Biochemist: The target is the putative V-type ATPase subunit F from Treponema.

Target sequence: MRLGCHQVTYCIIGEQELVLGFSLVGVHGFVVHSPEEAARAFSQVTRPPSGDRPAQVLILTQRAMSYLREEVRAWQMQGELPFVVEVPALHEQGNVRTSLRESIRQVIGAKV

Starting minibinder: SREAEARARAKEAVKERLPFINDVVEAKIRLRRGGGSEDEEELIAAEARLDAHNQKVLDAIRELQEVRRSQ

Structural biologist: All structures and effects on binding here are computed predictions, not laboratory measurements.

Biochemist: The first trial combines Leu31Ala and Asp51Asn in the binder. What happens?

Structural biologist: Predicted affinity decreases, so the starting design remains the baseline. Leu31, in binder helix 1, packs against the target's Val107 and Ile108, which alanine no longer holds. In helix 2, uncharged Asn51 touches target Pro88 but loses the aspartate's salt bridge to target Arg97. Either loss could matter.

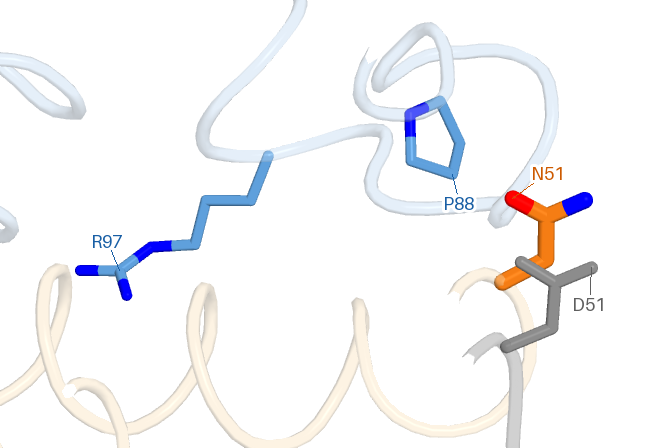
Asp51Asn near target Pro88 and Arg97, with the old side chain gray, the new one orange and target residues blue. These views use one predicted model apiece and draw its polar contacts as dashes; only those that persist from model to model count as bonds in the text.

Biochemist: What about Ile21Val, in helix 1?

Structural biologist: It is predicted to weaken binding greatly and is dropped. Isoleucine meets a hydrophobic patch formed by the target's Phe22, Ile59 and Val85. Valine, a carbon shorter, loses Phe22 and probably underfills the site.

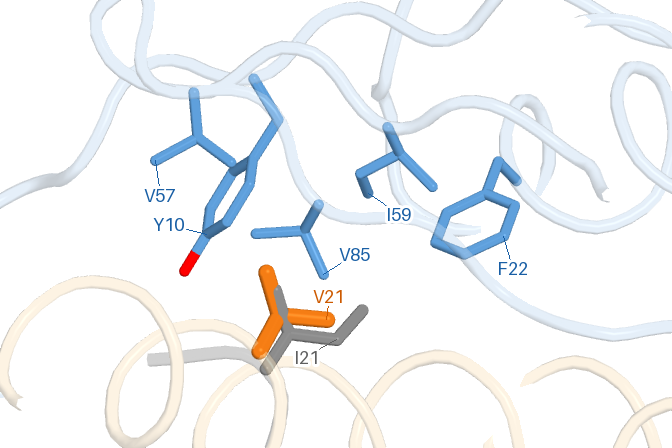
Ile21Val among target Phe22, Ile59 and Val85.

Biochemist: And Leu50Val, in helix 2?

Structural biologist: Computed binding goes up, making this the new baseline. Leucine only grazes the target's Val85, Glu86, Val87 and Arg97, whereas valine settles against Val87. The compact, branched side chain may fit better beside that strand.

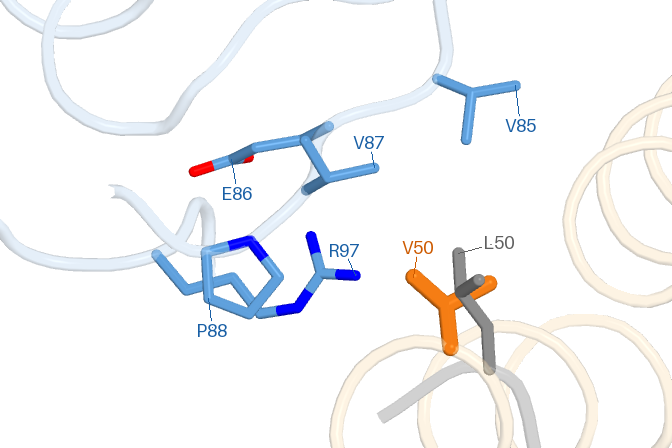
Leu50Val beside target Val85, Glu86, Val87 and Arg97.

Biochemist: How does Asp51Glu fare?

Structural biologist: It is predicted to be strongly deleterious, and Asp51 stays. Glutamate still touches the target's Pro88 but loses the salt bridge to Arg97. The charge is unchanged, so the extra methylene probably misplaces the carboxylate.

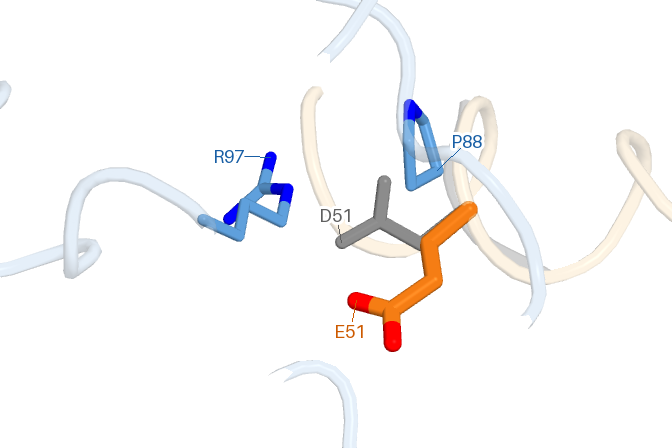
Asp51Glu with target Pro88 and Arg97.

Biochemist: What does Asn54Phe do in helix 2?

Structural biologist: Predicted affinity increases, and the edit joins Val50 in the baseline. Asparagine contacts only the target's Pro88, while the phenyl ring also reaches Leu18, Phe22 and Val87. It likely buries hydrophobic surface that a small polar side chain leaves uncovered.

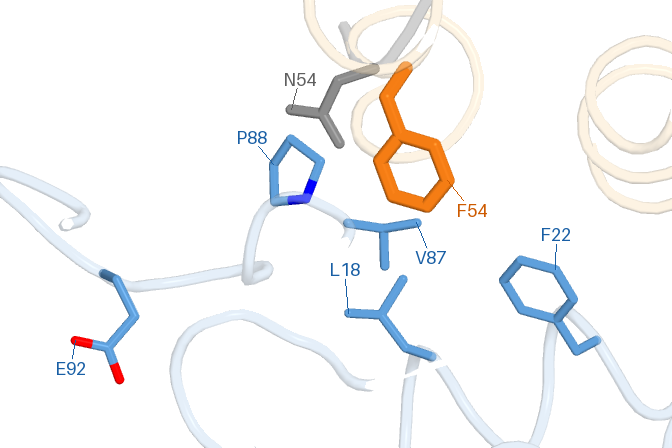
Asn54Phe among target Leu18, Phe22, Val87 and Pro88.

Biochemist: Back in helix 1, what about Lys28Ala?

Structural biologist: That design is predicted to bind more weakly and is set aside. Lysine lies against the target's Phe83 and Val107 and hydrogen-bonds to the Val84 backbone. Alanine trades all this for a contact with target Leu100, which suggests that side-chain reach matters here.

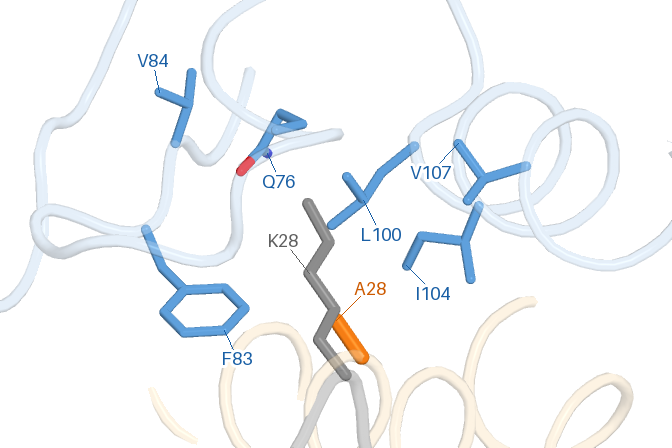
Lys28Ala near target Phe83, Val84, Leu100 and Val107.

Biochemist: Suppose Arg32Lys and Glu40Ile come together?

Structural biologist: The pair is predicted to be neutral, leaving the baseline unchanged. In helix 1, Lys32 still touches the target's Gly79 but lacks arginine's hydrogen bond to that backbone and its packing on Phe83. In helix 2, Ile40 loses glutamate's contact with target Ile104. These interactions appear dispensable.

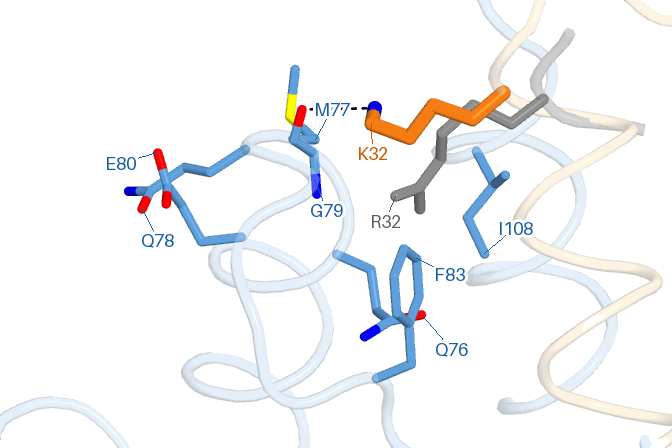
Arg32Lys near target Gly79 and Phe83.

Biochemist: And Glu40Lys alone?

Structural biologist: Computed binding holds steady, so Glu40 stays. The contact moves from the target's Ile104 to Arg105. Tolerance of a charge reversal suggests that this position demands little.

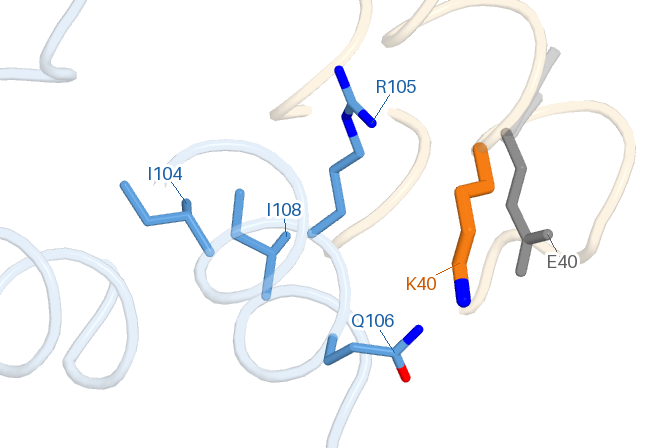
Glu40Lys beside target Ile104 and Arg105.

Biochemist: What comes of Val14Gln with Leu64Gln?

Structural biologist: Predicted affinity decreases sharply, and both are discarded. Val14, in helix 1, rests on the target's Gly21, Phe22 and Val25, while Leu64, in helix 2, only brushes target Leu24. The variant has no reliable modelled placement, so its contacts are unknown. A polar amide could suit Val14's hydrophobic site poorly, but Leu64Gln might also disturb the binder's fold.

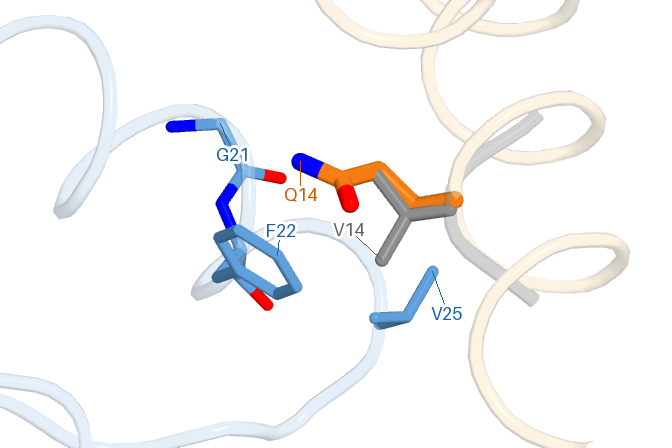
Val14Gln with target Gly21, Phe22 and Val25.

Biochemist: How about Ile21Leu?

Structural biologist: It is predicted to be neutral, and the baseline keeps isoleucine. Leucine preserves the contacts with the target's Phe22, Ile59 and Val85. Considering the valine result, sufficient hydrophobic bulk seems more important than branching.

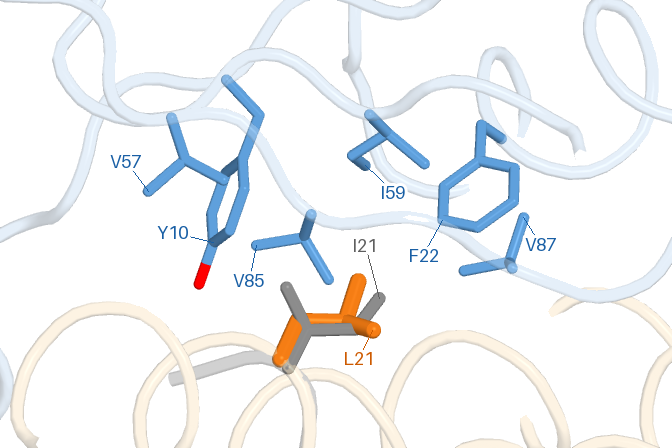
Ile21Leu against target Phe22, Ile59 and Val85.

Biochemist: What is the effect of Leu31Met?

Structural biologist: Predicted affinity is essentially unchanged, so Leu31 remains. Methionine loses the target's Ile104 but keeps Val107 and Ile108, apparently serving as an adequate hydrophobic substitute.

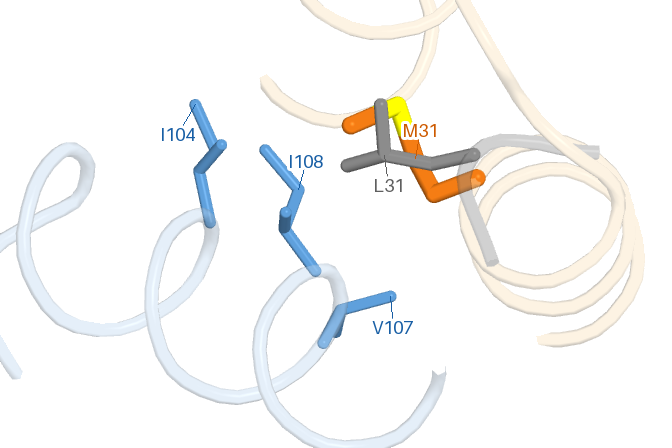
Leu31Met near target Ile104, Val107 and Ile108.

Biochemist: And Glu47Asn, in helix 2?

Structural biologist: Computed binding stays level, and the edit is not kept. Glutamate skims the target's Arg97, Leu100 and Ser103. Asparagine sits more firmly against Arg97 and Leu100, but added contact need not bring a predicted gain.

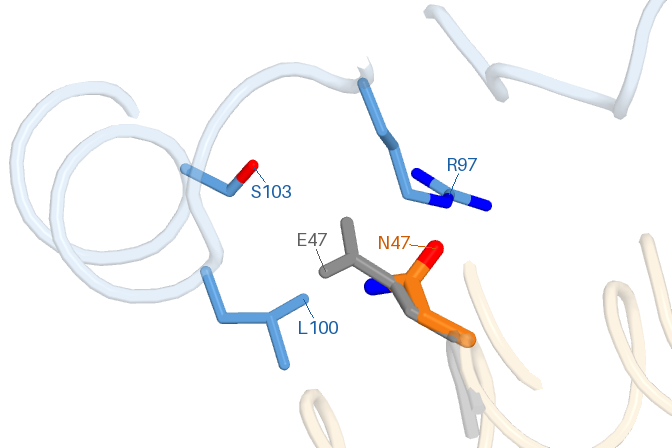
Glu47Asn near target Arg97, Leu100 and Ser103.

Biochemist: What happens with Arg32Leu?

Structural biologist: It is predicted to bind about as tightly as the baseline, which stands. Leucine gives up the hydrogen bond to the target's Gly79 backbone, keeps Phe83 and touches Lys111. Neither that bond nor the positive charge seems necessary.

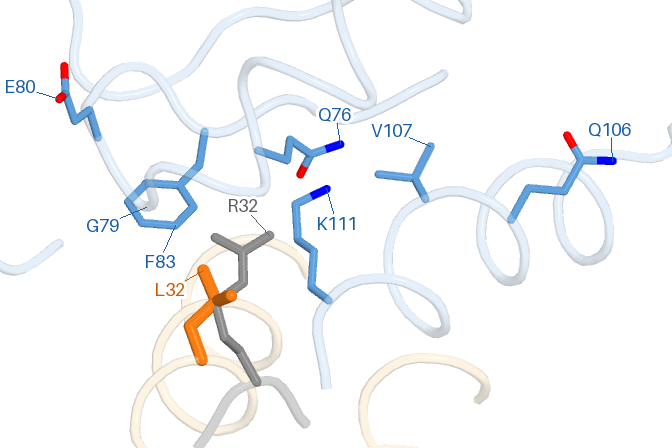
Arg32Leu with target Gly79, Phe83 and Lys111.

Biochemist: What about Gln65Ser and Arg68Asp, near the end of helix 2?

Structural biologist: Together they are predicted to be neutral, and neither is adopted. Gln65 hydrogen-bonds to the target's Glu17, which the shorter serine scarcely reaches. Position 68 has no lasting target contact with either side chain. The lost bond may be worth little because water can replace it.

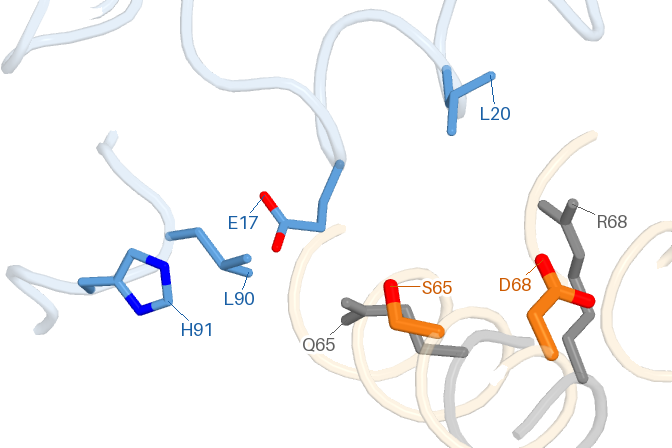
Gln65Ser and Arg68Asp with target Glu17, Leu20, Leu90 and His91.

Biochemist: How does Lys28Glu compare?

Structural biologist: Predicted affinity hardly changes, so Lys28 stays. Glutamate loses the target's Val107 and the hydrogen bond to Val84, but keeps Phe83 and adds Ile104. Alongside the alanine result, this suggests that reaching Phe83 matters more than charge.

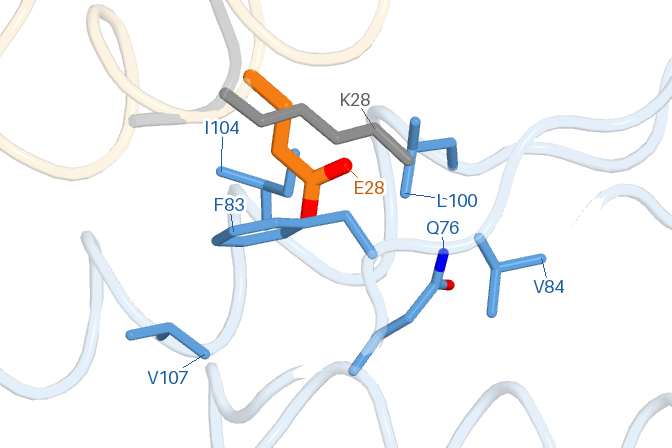
Lys28Glu near target Phe83, Val84, Ile104 and Val107.

Biochemist: And Asp51Gln with Gln65Met?

Structural biologist: Computed binding goes down steeply, and the baseline stands. The binder shifts on the target, with Gln51 meeting Val96 and Leu100 instead of forming a salt bridge to Arg97. Met65 touches the target's Glu17 and Gly21 but loses the hydrogen bond. The edits cannot be separated, though the broken salt bridge echoes the other replacements of Asp51.

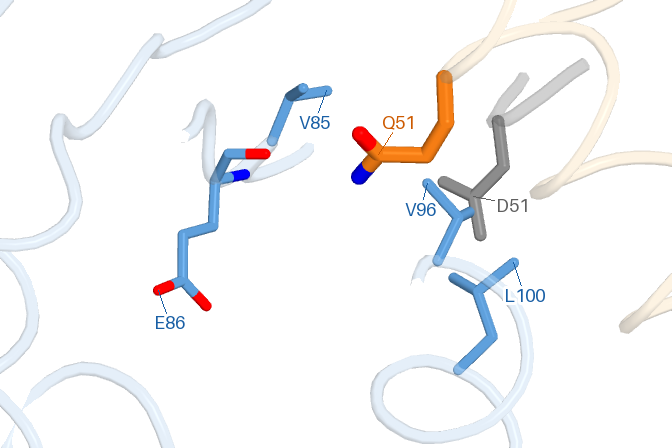
Asp51Gln near target Val96 and Leu100, with the old binder laid onto the new pose.

Biochemist: What do Arg17Gln and Ile44Ala do?

Structural biologist: They are predicted to strengthen binding, and both enter the baseline. Position 17, in helix 1, has no steady target contact before or after. In helix 2, Ala44 loses isoleucine's contact with the target's Leu100. Binder Lys28 gains a hydrogen bond to target Gln76, but that also appears in neutral trials. The contacts don't explain the gain, and neither edit can take sole credit.

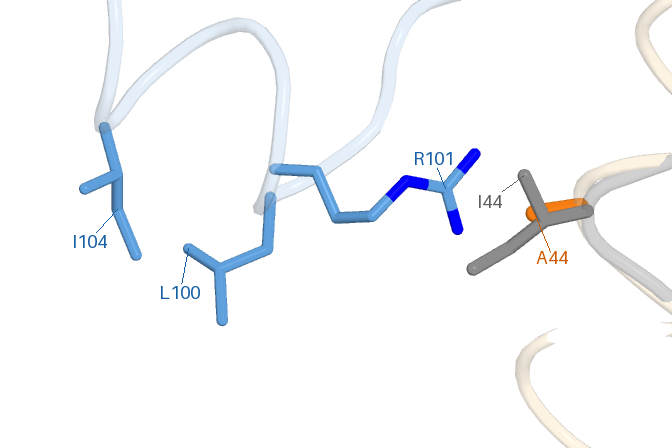
Ile44Ala near target Leu100, Arg101 and Ile104.

Biochemist: Which design is best overall?

Structural biologist: The one carrying Arg17Gln, Ile44Ala, Leu50Val and Asn54Phe. It is predicted to bind much more tightly than the starting design, with a confidently modelled interface.

Final sequence: SREAEARARAKEAVKEQLPFINDVVEAKIRLRRGGGSEDEEELAAAEARVDAHFQKVLDAIRELQEVRRSQ

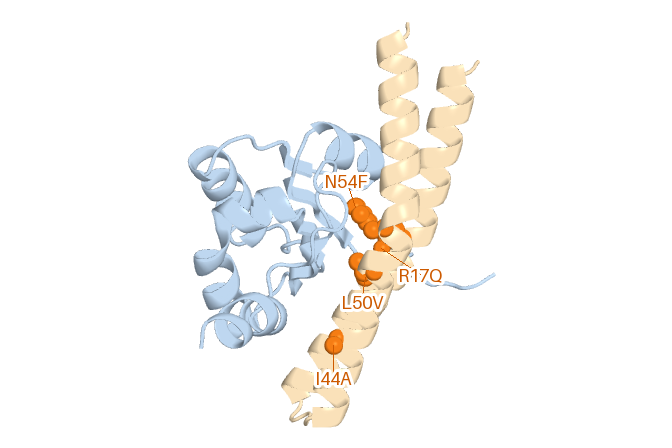
The final complex, with the target pale blue, the binder pale orange and side chains that differ from the start as orange spheres.

Biochemist: So what does this target want from a binder?

Structural biologist: The predictions favor covering the hydrophobic surface around its Phe22. That means isoleucine or leucine at binder position 21, facing the target's Phe22, Ile59 and Val85, and phenylalanine at 54, spanning Leu18, Phe22, Val87 and Pro88. Binder Val14 adjoins this patch and is probably best kept nonpolar. Valine is favored over leucine at 50, although its contact with target Val87 is not steady in the final model.

The clearest polar preference is aspartate at binder position 51, paired with target Arg97. Position 28 appears to need enough length to reach target Phe83, with either charge, while 32, 40 and 47 tolerate the changes tried. The predictions argue against shrinking 21 to valine or 28 to alanine, introducing glutamine at 14 and 64 together, and replacing Asp51, even with glutamate.